# Substitutions in a minibinder against a bacterial DUF433 protein

## The covered surface

The binder covers a patch of loops and helices on a bacterial DUF433 domain-containing protein, where exposed aromatic rings lie among positively charged side chains. The structures described here are predictions, and every binding outcome is computed from their interfaces rather than measured.

Target sequence: MLALSYPHIEKNENQPARLQRFPRIRVAQIVMDYLAYGWSVEEMCRQHPYLSHAEAHAAMGYYFDHQEEVDQEIREEWEQVQETNNPSVQSPFYSRMKAKGLL

Starting binder, 80 residues: MPEWMKKLDEARREFLKEAPKLSRREASEKMIRILQDLLPEEIADAAIPAASEMFSKRIPSEEKIEEFIDAIKEEWERRN

In silico complex, binder last:
């Protein structure tokens, strides 16, 4: 079985690419934050203290090598938000956290 | 109470004991690991980005961490 040989990235058949260290963090999630704010890797790591520079670079490298795949994952996430929220608004959970002063 | 909630409460207690000895990066990494390991996937998808933002400038106070954990449980209850 041929697996993609990206350091820090795990890709299994029929599963989204994700971080090896933090498997619930998908490459698409990192890319969405990058696309939303136009951040450099340096800024990504500042805004996401858990994220190493190597992981951020690997995620972006994976993204540009697999753009159609990751763009589709982002599009599917976006469509889900539209069904429940205004697309320009963060999730209901995020909004509640902000209202509580936690963010 | 679901088993993941019990484990989350245990992890929170341990985290709060360790946090004074951690850098912001280390504390953020520990919190993300707790959430990814213990939360149902749907809730984790919302909570992990929020936790990342909470730690972006400083380690949150014990009170804010407690409120965050409570908010996660409330969100799961709201959905289930």
């Amino acid at each position: 079985m041929l697996a993609l040989s990206y350091p820090h990235i795990e890709k299994n058949e029929n599963q989204p690419a994700r971080l090896q260290r933090f498997p619930r963090i998908r490459v698409a999630q990192i890319v969405m934050d990058y696309l939303a704010y136009g951040w450099s890797v340096e800024e990504m790591c500042r805004q996401h203290p858990y994220l190493s520079h190597a992981e951020a670079h690997a995620a972006m490298g994976y993204y540009f090598d697999h753009q159609e795949e990751v763009d589709q994952e982002i599009r599917e996430e976006w469509e889900q938000v539209q069904e429940t929220n205004n697309p320009s608004v963060q999730s209901p959970f995020y909004s509640r956290m902000k209202a509580k002063g936690l963010l | 109470m679901p088993e993941w909630m019990k484990k989350l409460d245990e992890a929170r207690r341990e985290f709060l004991k360790e946090a004074p000895k951690l850098s912001r990066r280390e504390a953020s990494e520990k919190m993300i690991r707790i959430l990814q390991d213990l939360l149902p996937e749907e809730i984790a998808d919302a909570a992990i980005p929020a936790a990342s933002e909470m730690f972006s400038k400083r380690i949150p106070s014990e009170e804010k961490i407690e409120e965050f954990i409570d908010a996660i449980k409330e969100e799961w209850e709201r959905r289930n």

One target loop presents Arg21, Phe22, Arg24 and Ile25, and another presents His48, Pro49 and Tyr50. The binder's second and third helices lie against these loops. Its fourth helix meets a target helix bearing Phe93, Arg96, Met97 and Lys100, along with Leu102 just beyond.

Each mutant is made from, and compared with, the best design so far, called the incumbent. Below, residues belong to the binder unless assigned to the target.

## Ile32Met/Ala71Asp

Ile32, in the second helix, rests against target Phe22 and Tyr50. Ala71, in the fourth, only grazes target Phe93, Met97 and Lys100. Predicted binding is improved, and this mutant becomes the incumbent.

Met32 keeps the aromatic contacts and adds target Ile25. Asp71 meets target Phe93 and forms a salt bridge with target Lys100. Both side chains probably benefit from longer reach, though their contributions cannot be separated.

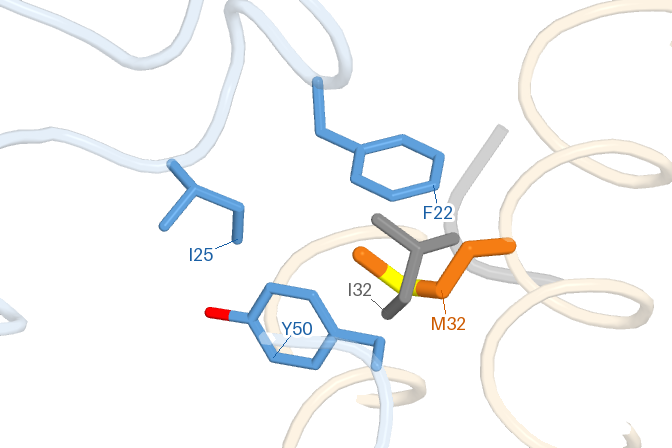
Ile32Met with target Phe22, Ile25 and Tyr50, showing the old side chain in gray, the new one in orange and the target's residues in blue. The close-ups each come from a single predicted structure, whose polar contacts are dashed; a bond that most other predictions lack is treated as absent in the text.

## Glu41Asp/Glu77Arg

Glu41, in the third helix, brushes target Arg24, while Glu77, in the fourth, has no lasting target contact. Predicted binding is essentially unchanged, so the incumbent stays.

Asp41 makes a salt bridge with target Arg24, and Arg77 finds no steady partner. A new ion pair need not bring a net gain, perhaps because both charges must shed water to form it.

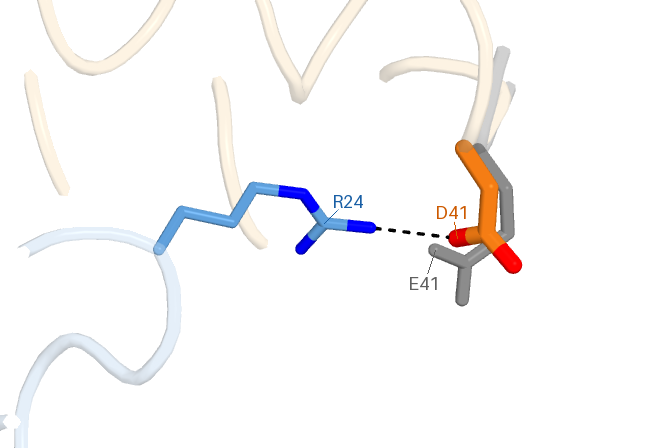
Glu41Asp beside target Arg24.

## Glu41Lys/Phe55Leu

Glu41 again starts at the fringe of target Arg24, and Phe55, also in the third helix, lies against target Pro49. Computed binding goes down sharply, and the mutant is dropped.

No reliable complex is predicted, so there are no contacts to read. Lysine may repel the target arginine, and leucine may cover the proline less well than a flat ring does.

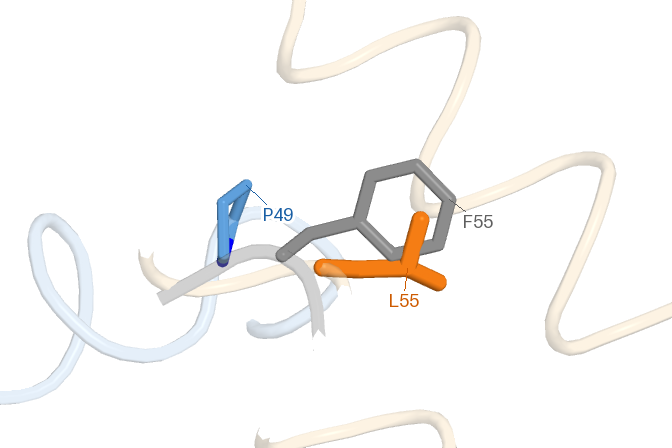
Phe55Leu beside target Pro49.

## Ala50Ser/Glu75Tyr

Ala50, in the third helix, touches target Phe93 and Met97. Glu75, in the fourth, touches target Phe93 and pairs with target Arg96. Computed binding stays about level, and the incumbent remains.

Ser50 only skims target Ser91 and Pro92, and Tyr75 has no steady contact. The binder settles differently, gaining hydrogen bonds from Arg33 to the target Arg21 backbone and from Ser52 to target His48. These may offset the losses along the fourth helix.

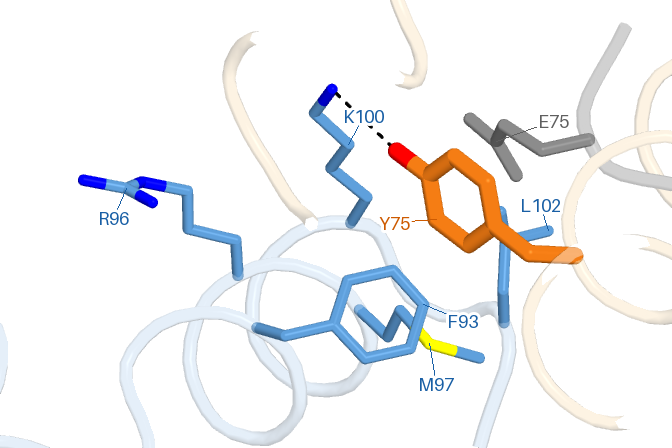
Glu75Tyr with target Phe93, Arg96, Met97, Lys100 and Leu102.

## Ser56Tyr/Arg78Gln

Ser56, in a loop, contacts target Gln47. Arg78, in the fourth helix, sits near the like charge of target Arg96. The mutant is expected to bind about as well as the incumbent and does not replace it.

Tyr56 adds contact with target Trp39, and Gln78 removes the like charge while scarcely reaching target Arg96. Both look helpful, so the contacts do not explain the flat result.

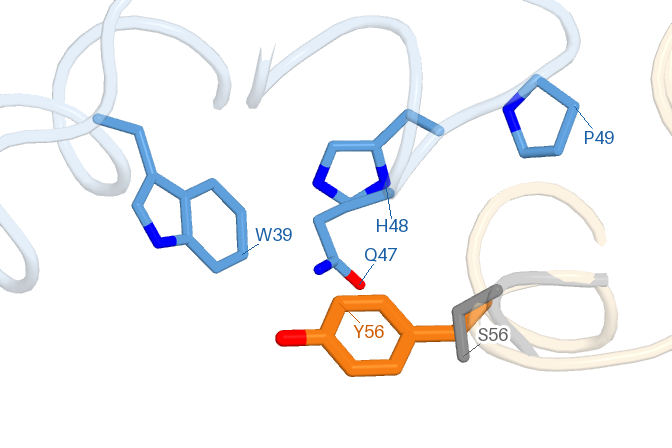
Ser56Tyr with target Trp39, Gln47, His48 and Pro49.

## Gln36Asn/Glu41Asp/Glu67Val

Gln36, in the second helix, hydrogen-bonds to the target Arg21 backbone. Glu41 and the fourth helix's Glu67 lightly touch target Arg24 and Lys100, respectively. Together the substitutions are predicted to stabilize the complex, and all three are carried forward.

Asn36 nestles against target Phe22 and Arg24, bonding to the latter's backbone, while Arg33 takes over the bond to target Arg21. Asp41 pairs with target Arg24 as Asp45 lets go, and the Leu39 backbone also bonds to that arginine. Val67 lies against target Lys100 and Leu102. Since Glu41Asp brought no evident gain earlier, the other substitutions, or the combination, probably matter more.

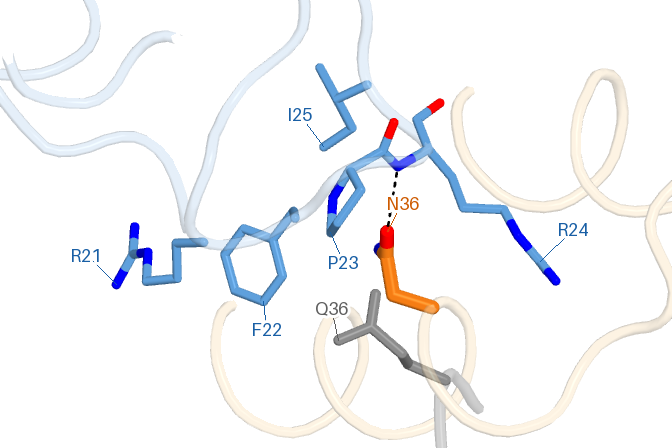
Gln36Asn along the target loop from Arg21 to Ile25.

## Ser28Phe/Asn36Leu/Arg78Glu

Ser28, in the second helix, fits against target Pro49 and Tyr50 and hydrogen-bonds to the tyrosine's backbone. Asn36 bonds to the target Arg24 backbone, and Arg78 neighbors target Arg96. This mutant is expected to be a far weaker binder and is discarded.

Its placement on the target is uncertain. Neither phenylalanine nor leucine has a side chain that can make those hydrogen bonds, and the bulky ring may also crowd position 28.

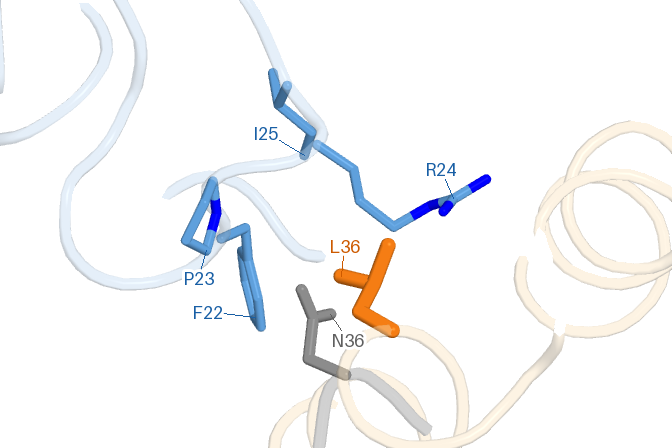
Asn36Leu with target Phe22, Pro23, Arg24 and Ile25.

## Arg33Asn/Pro49Met/Arg78Lys

Arg33, in the second helix, lies on target Phe22 and bonds to the target Arg21 backbone. Pro49, in the third, grazes target Gln29, and Arg78 is near target Arg96. Predicted binding is greatly reduced, leaving the incumbent in place.

Asn33 loses the bond and hardly reaches the ring, Met49 makes only glancing contacts, and Lys78 retains the like charge. Ile48, Ser52 and Phe55 also lose contacts. Shortening residue 33 may be costly, but replacing proline could disturb the third helix too.

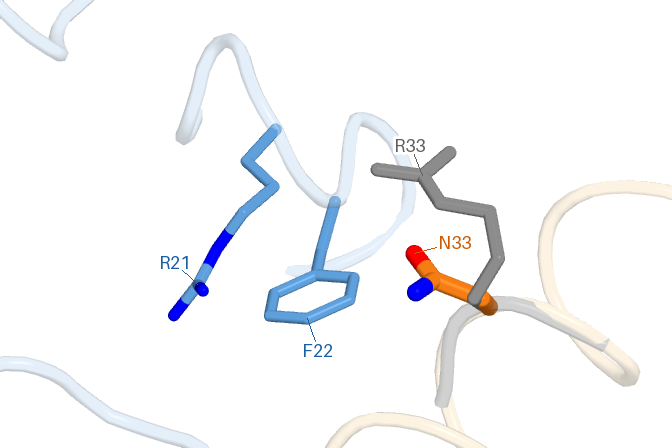
Arg33Asn with target Arg21 and Phe22.

## Leu39Ile/Asp41Asn

Both positions engage target Arg24: the loop residue Leu39 through its backbone, and Asp41 through a salt bridge. Computed binding goes down, and neither substitution is kept.

Ile39 preserves the backbone bond, while Asn41 offers a neutral hydrogen bond in place of the ion pair. Losing negative charge beside the arginine is a plausible cause, although isoleucine's branching could also strain the loop.

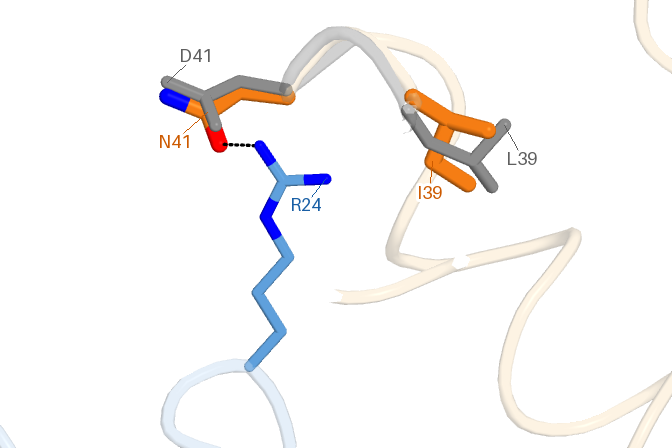
Leu39Ile/Asp41Asn beside target Arg24.

## Ala50Gly/Asp71Leu

Ala50 contacts target Met97, while Asp71 touches target Phe93 and pairs with target Lys100. The result is expected to be a stronger binder and takes over as incumbent.

Gly50 makes only faint contacts. Leu71 gives up the salt bridge but fits among target Phe93, Arg96, Met97 and Lys100, and Phe68 gains target Leu102. Arginine and lysine have long hydrocarbon stems, so filling this site with a nonpolar group may be worth more than pairing a charge. Glycine's share is unknown.

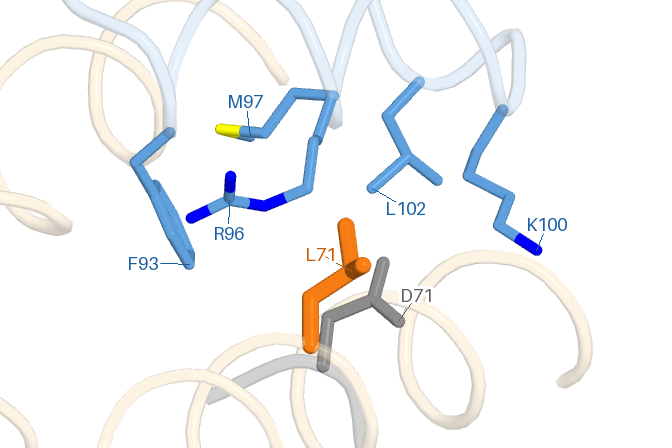
Asp71Leu with target Phe93, Arg96, Met97, Lys100 and Leu102.

## Ser28Arg/Asp41Ile

Ser28 bonds to the target Tyr50 backbone beside target Pro49, and Asp41 pairs with target Arg24. These substitutions are predicted to destabilize the complex severely, so the incumbent stands.

No dependable binding arrangement emerges. Arginine, like phenylalanine, may be too large for position 28, while isoleucine cannot complement the target's positive charge.

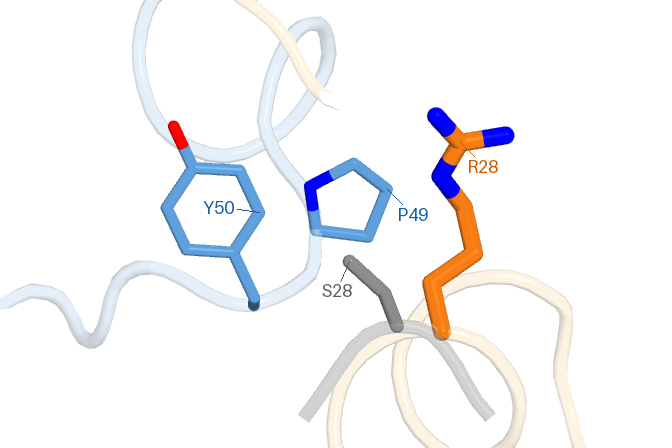
Ser28Arg with target Pro49 and Tyr50.

## Phe55Arg/Arg78Lys

Phe55 covers target Pro49, and Arg78 lies close to target Arg96. Computed binding falls steeply, and the mutant is set aside.

Arg55 contacts target Gln47 instead, Lys78 has no stable partner, and Ile48 loses target Ile25. Together with the earlier leucine mutant, this suggests that the target proline favors an aromatic partner, though neither mutant changes position 55 alone.

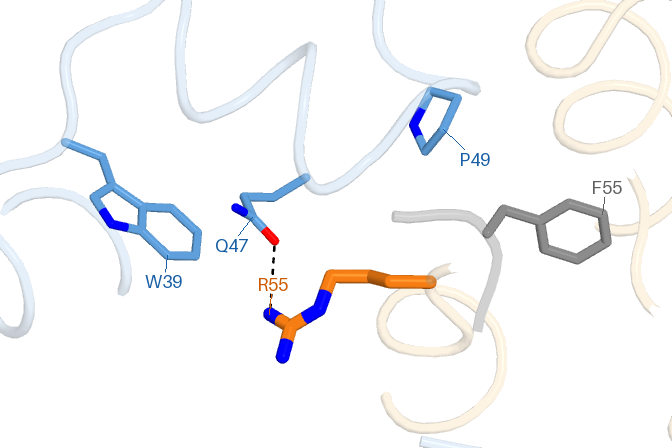
Phe55Arg with target Trp39, Gln47 and Pro49.

## Arg33Glu/Asn36Met

Arg33 and Asn36 both touch target Phe22, and they bond to the backbone at target Arg21 and Arg24, respectively. Predicted binding is reduced, and the incumbent is retained.

Glu33 still touches the ring, and Met36 spreads over target Phe22, Arg24 and Ile25. However, both hydrogen bonds disappear, as does the one from Leu39. Extra nonpolar contact apparently cannot replace this polar network.

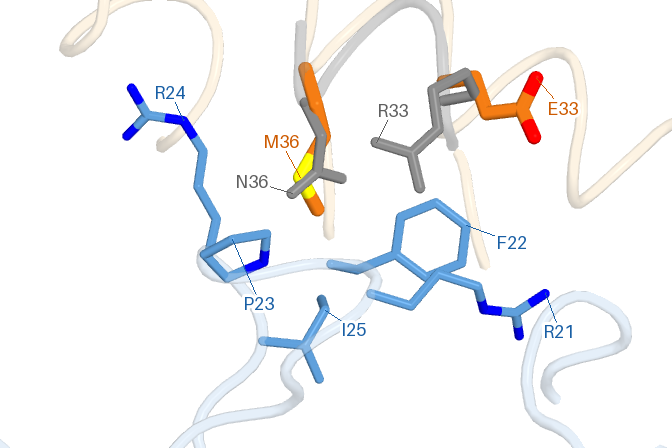
Arg33Glu/Asn36Met along the target loop from Arg21 to Ile25.

## Met32Ile/Ile48Met

Met32, reverting here to the starting residue, lies against target Phe22 and Tyr50. Ile48, in the third helix, contacts target Arg24 and Ile25. Computed binding goes up, making this mutant the incumbent.

Ile32 keeps both aromatic partners, while Met48 retains only target Ile25. New hydrogen bonds run from the Asn36 backbone to target Arg24 and from the Asp45 backbone to target Gln29. The exchange may let the helices seat better, since the substituted residues themselves gain no partners.

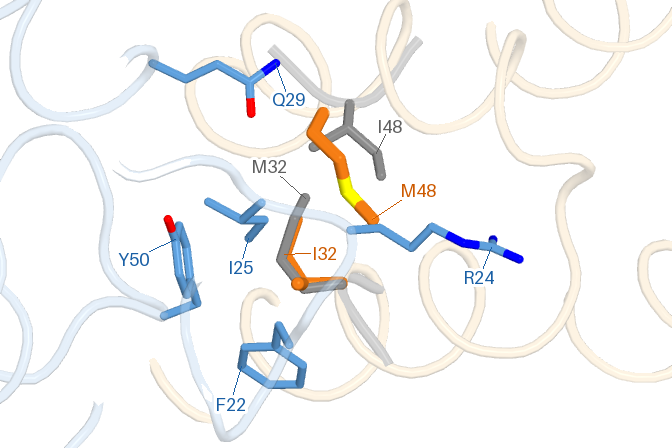
Met32Ile/Ile48Met with target Phe22, Arg24, Ile25, Gln29 and Tyr50.

## Arg33Gln/Arg78Tyr

Arg33 spans target Phe22 and the target Arg21 backbone, and Arg78 leans on target Arg96 despite their like charges. A weaker binder is expected, and the mutant is not adopted.

Gln33 keeps the ring contact without the hydrogen bond, and Tyr78 makes no lasting contact. The bond is the likelier cause, since an earlier mutant replaced Arg78 with little net effect.

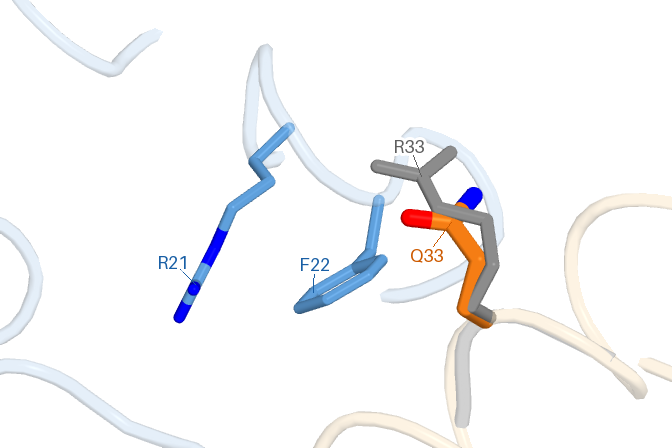
Arg33Gln with target Arg21 and Phe22.

## Arg33Met/Ala47Glu/Ile72Phe

Arg33 holds the target Arg21 backbone and touches target Phe22. Ala47 and Ile72, from the third and fourth helices, both contact target Phe93. Predicted binding is much reduced, and the incumbent stays.

The complex cannot be modelled with confidence. Methionine cannot donate arginine's hydrogen bond, glutamate may bury a charge, and phenylalanine may crowd the target ring. Any of these could contribute.

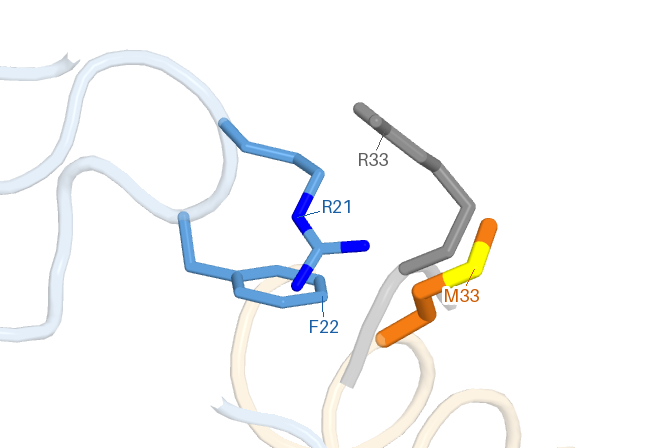
Arg33Met with target Arg21 and Phe22.

## What the target favors

The best design comes from the Met32Ile/Ile48Met mutant and differs from the start by Gln36Asn/Glu41Asp/Ile48Met/Ala50Gly/Glu67Val/Ala71Leu. It is predicted to bind far more strongly than the starting design, through a confidently modelled interface.

Final binder: MPEWMKKLDEARREFLKEAPKLSRREASEKMIRILNDLLPDEIADAAMPGASEMFSKRIPSEEKIEVFIDLIKEEWERRN

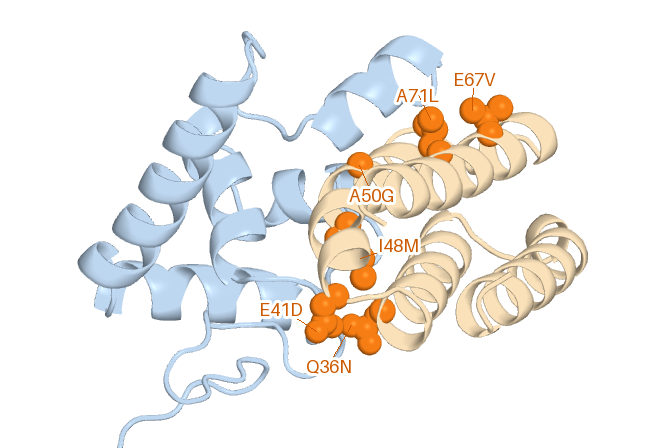
The whole final complex, with the target in pale blue, the binder in pale orange and side chains that differ from the start as orange spheres.

Along the target loops, the predictions favor hydrogen bonds to exposed backbone: small Ser28 to target Tyr50, long Arg33 to target Arg21, and compact Asn36 to target Arg24. An acidic residue at 41 complements that last arginine. Nonpolar contacts surround these bonds, with Ile32 against target Phe22 and Tyr50, Met48 against target Ile25, and aromatic Phe55 over target Pro49.

Around target Phe93, Met97 and Leu102, the predictions favor a nonpolar face built from Ala47, Val67, Phe68, Leu71 and Ile72. Added contacts at the rim, as with Tyr56, bring no evident gain.

The predictions argue against bulk at 28, replacing Arg33 or Phe55, nonpolar residues at 36, and removing or reversing the charge at 41. Because every mutant combines substitutions, these preferences remain inferences, best supported where the same pattern recurs.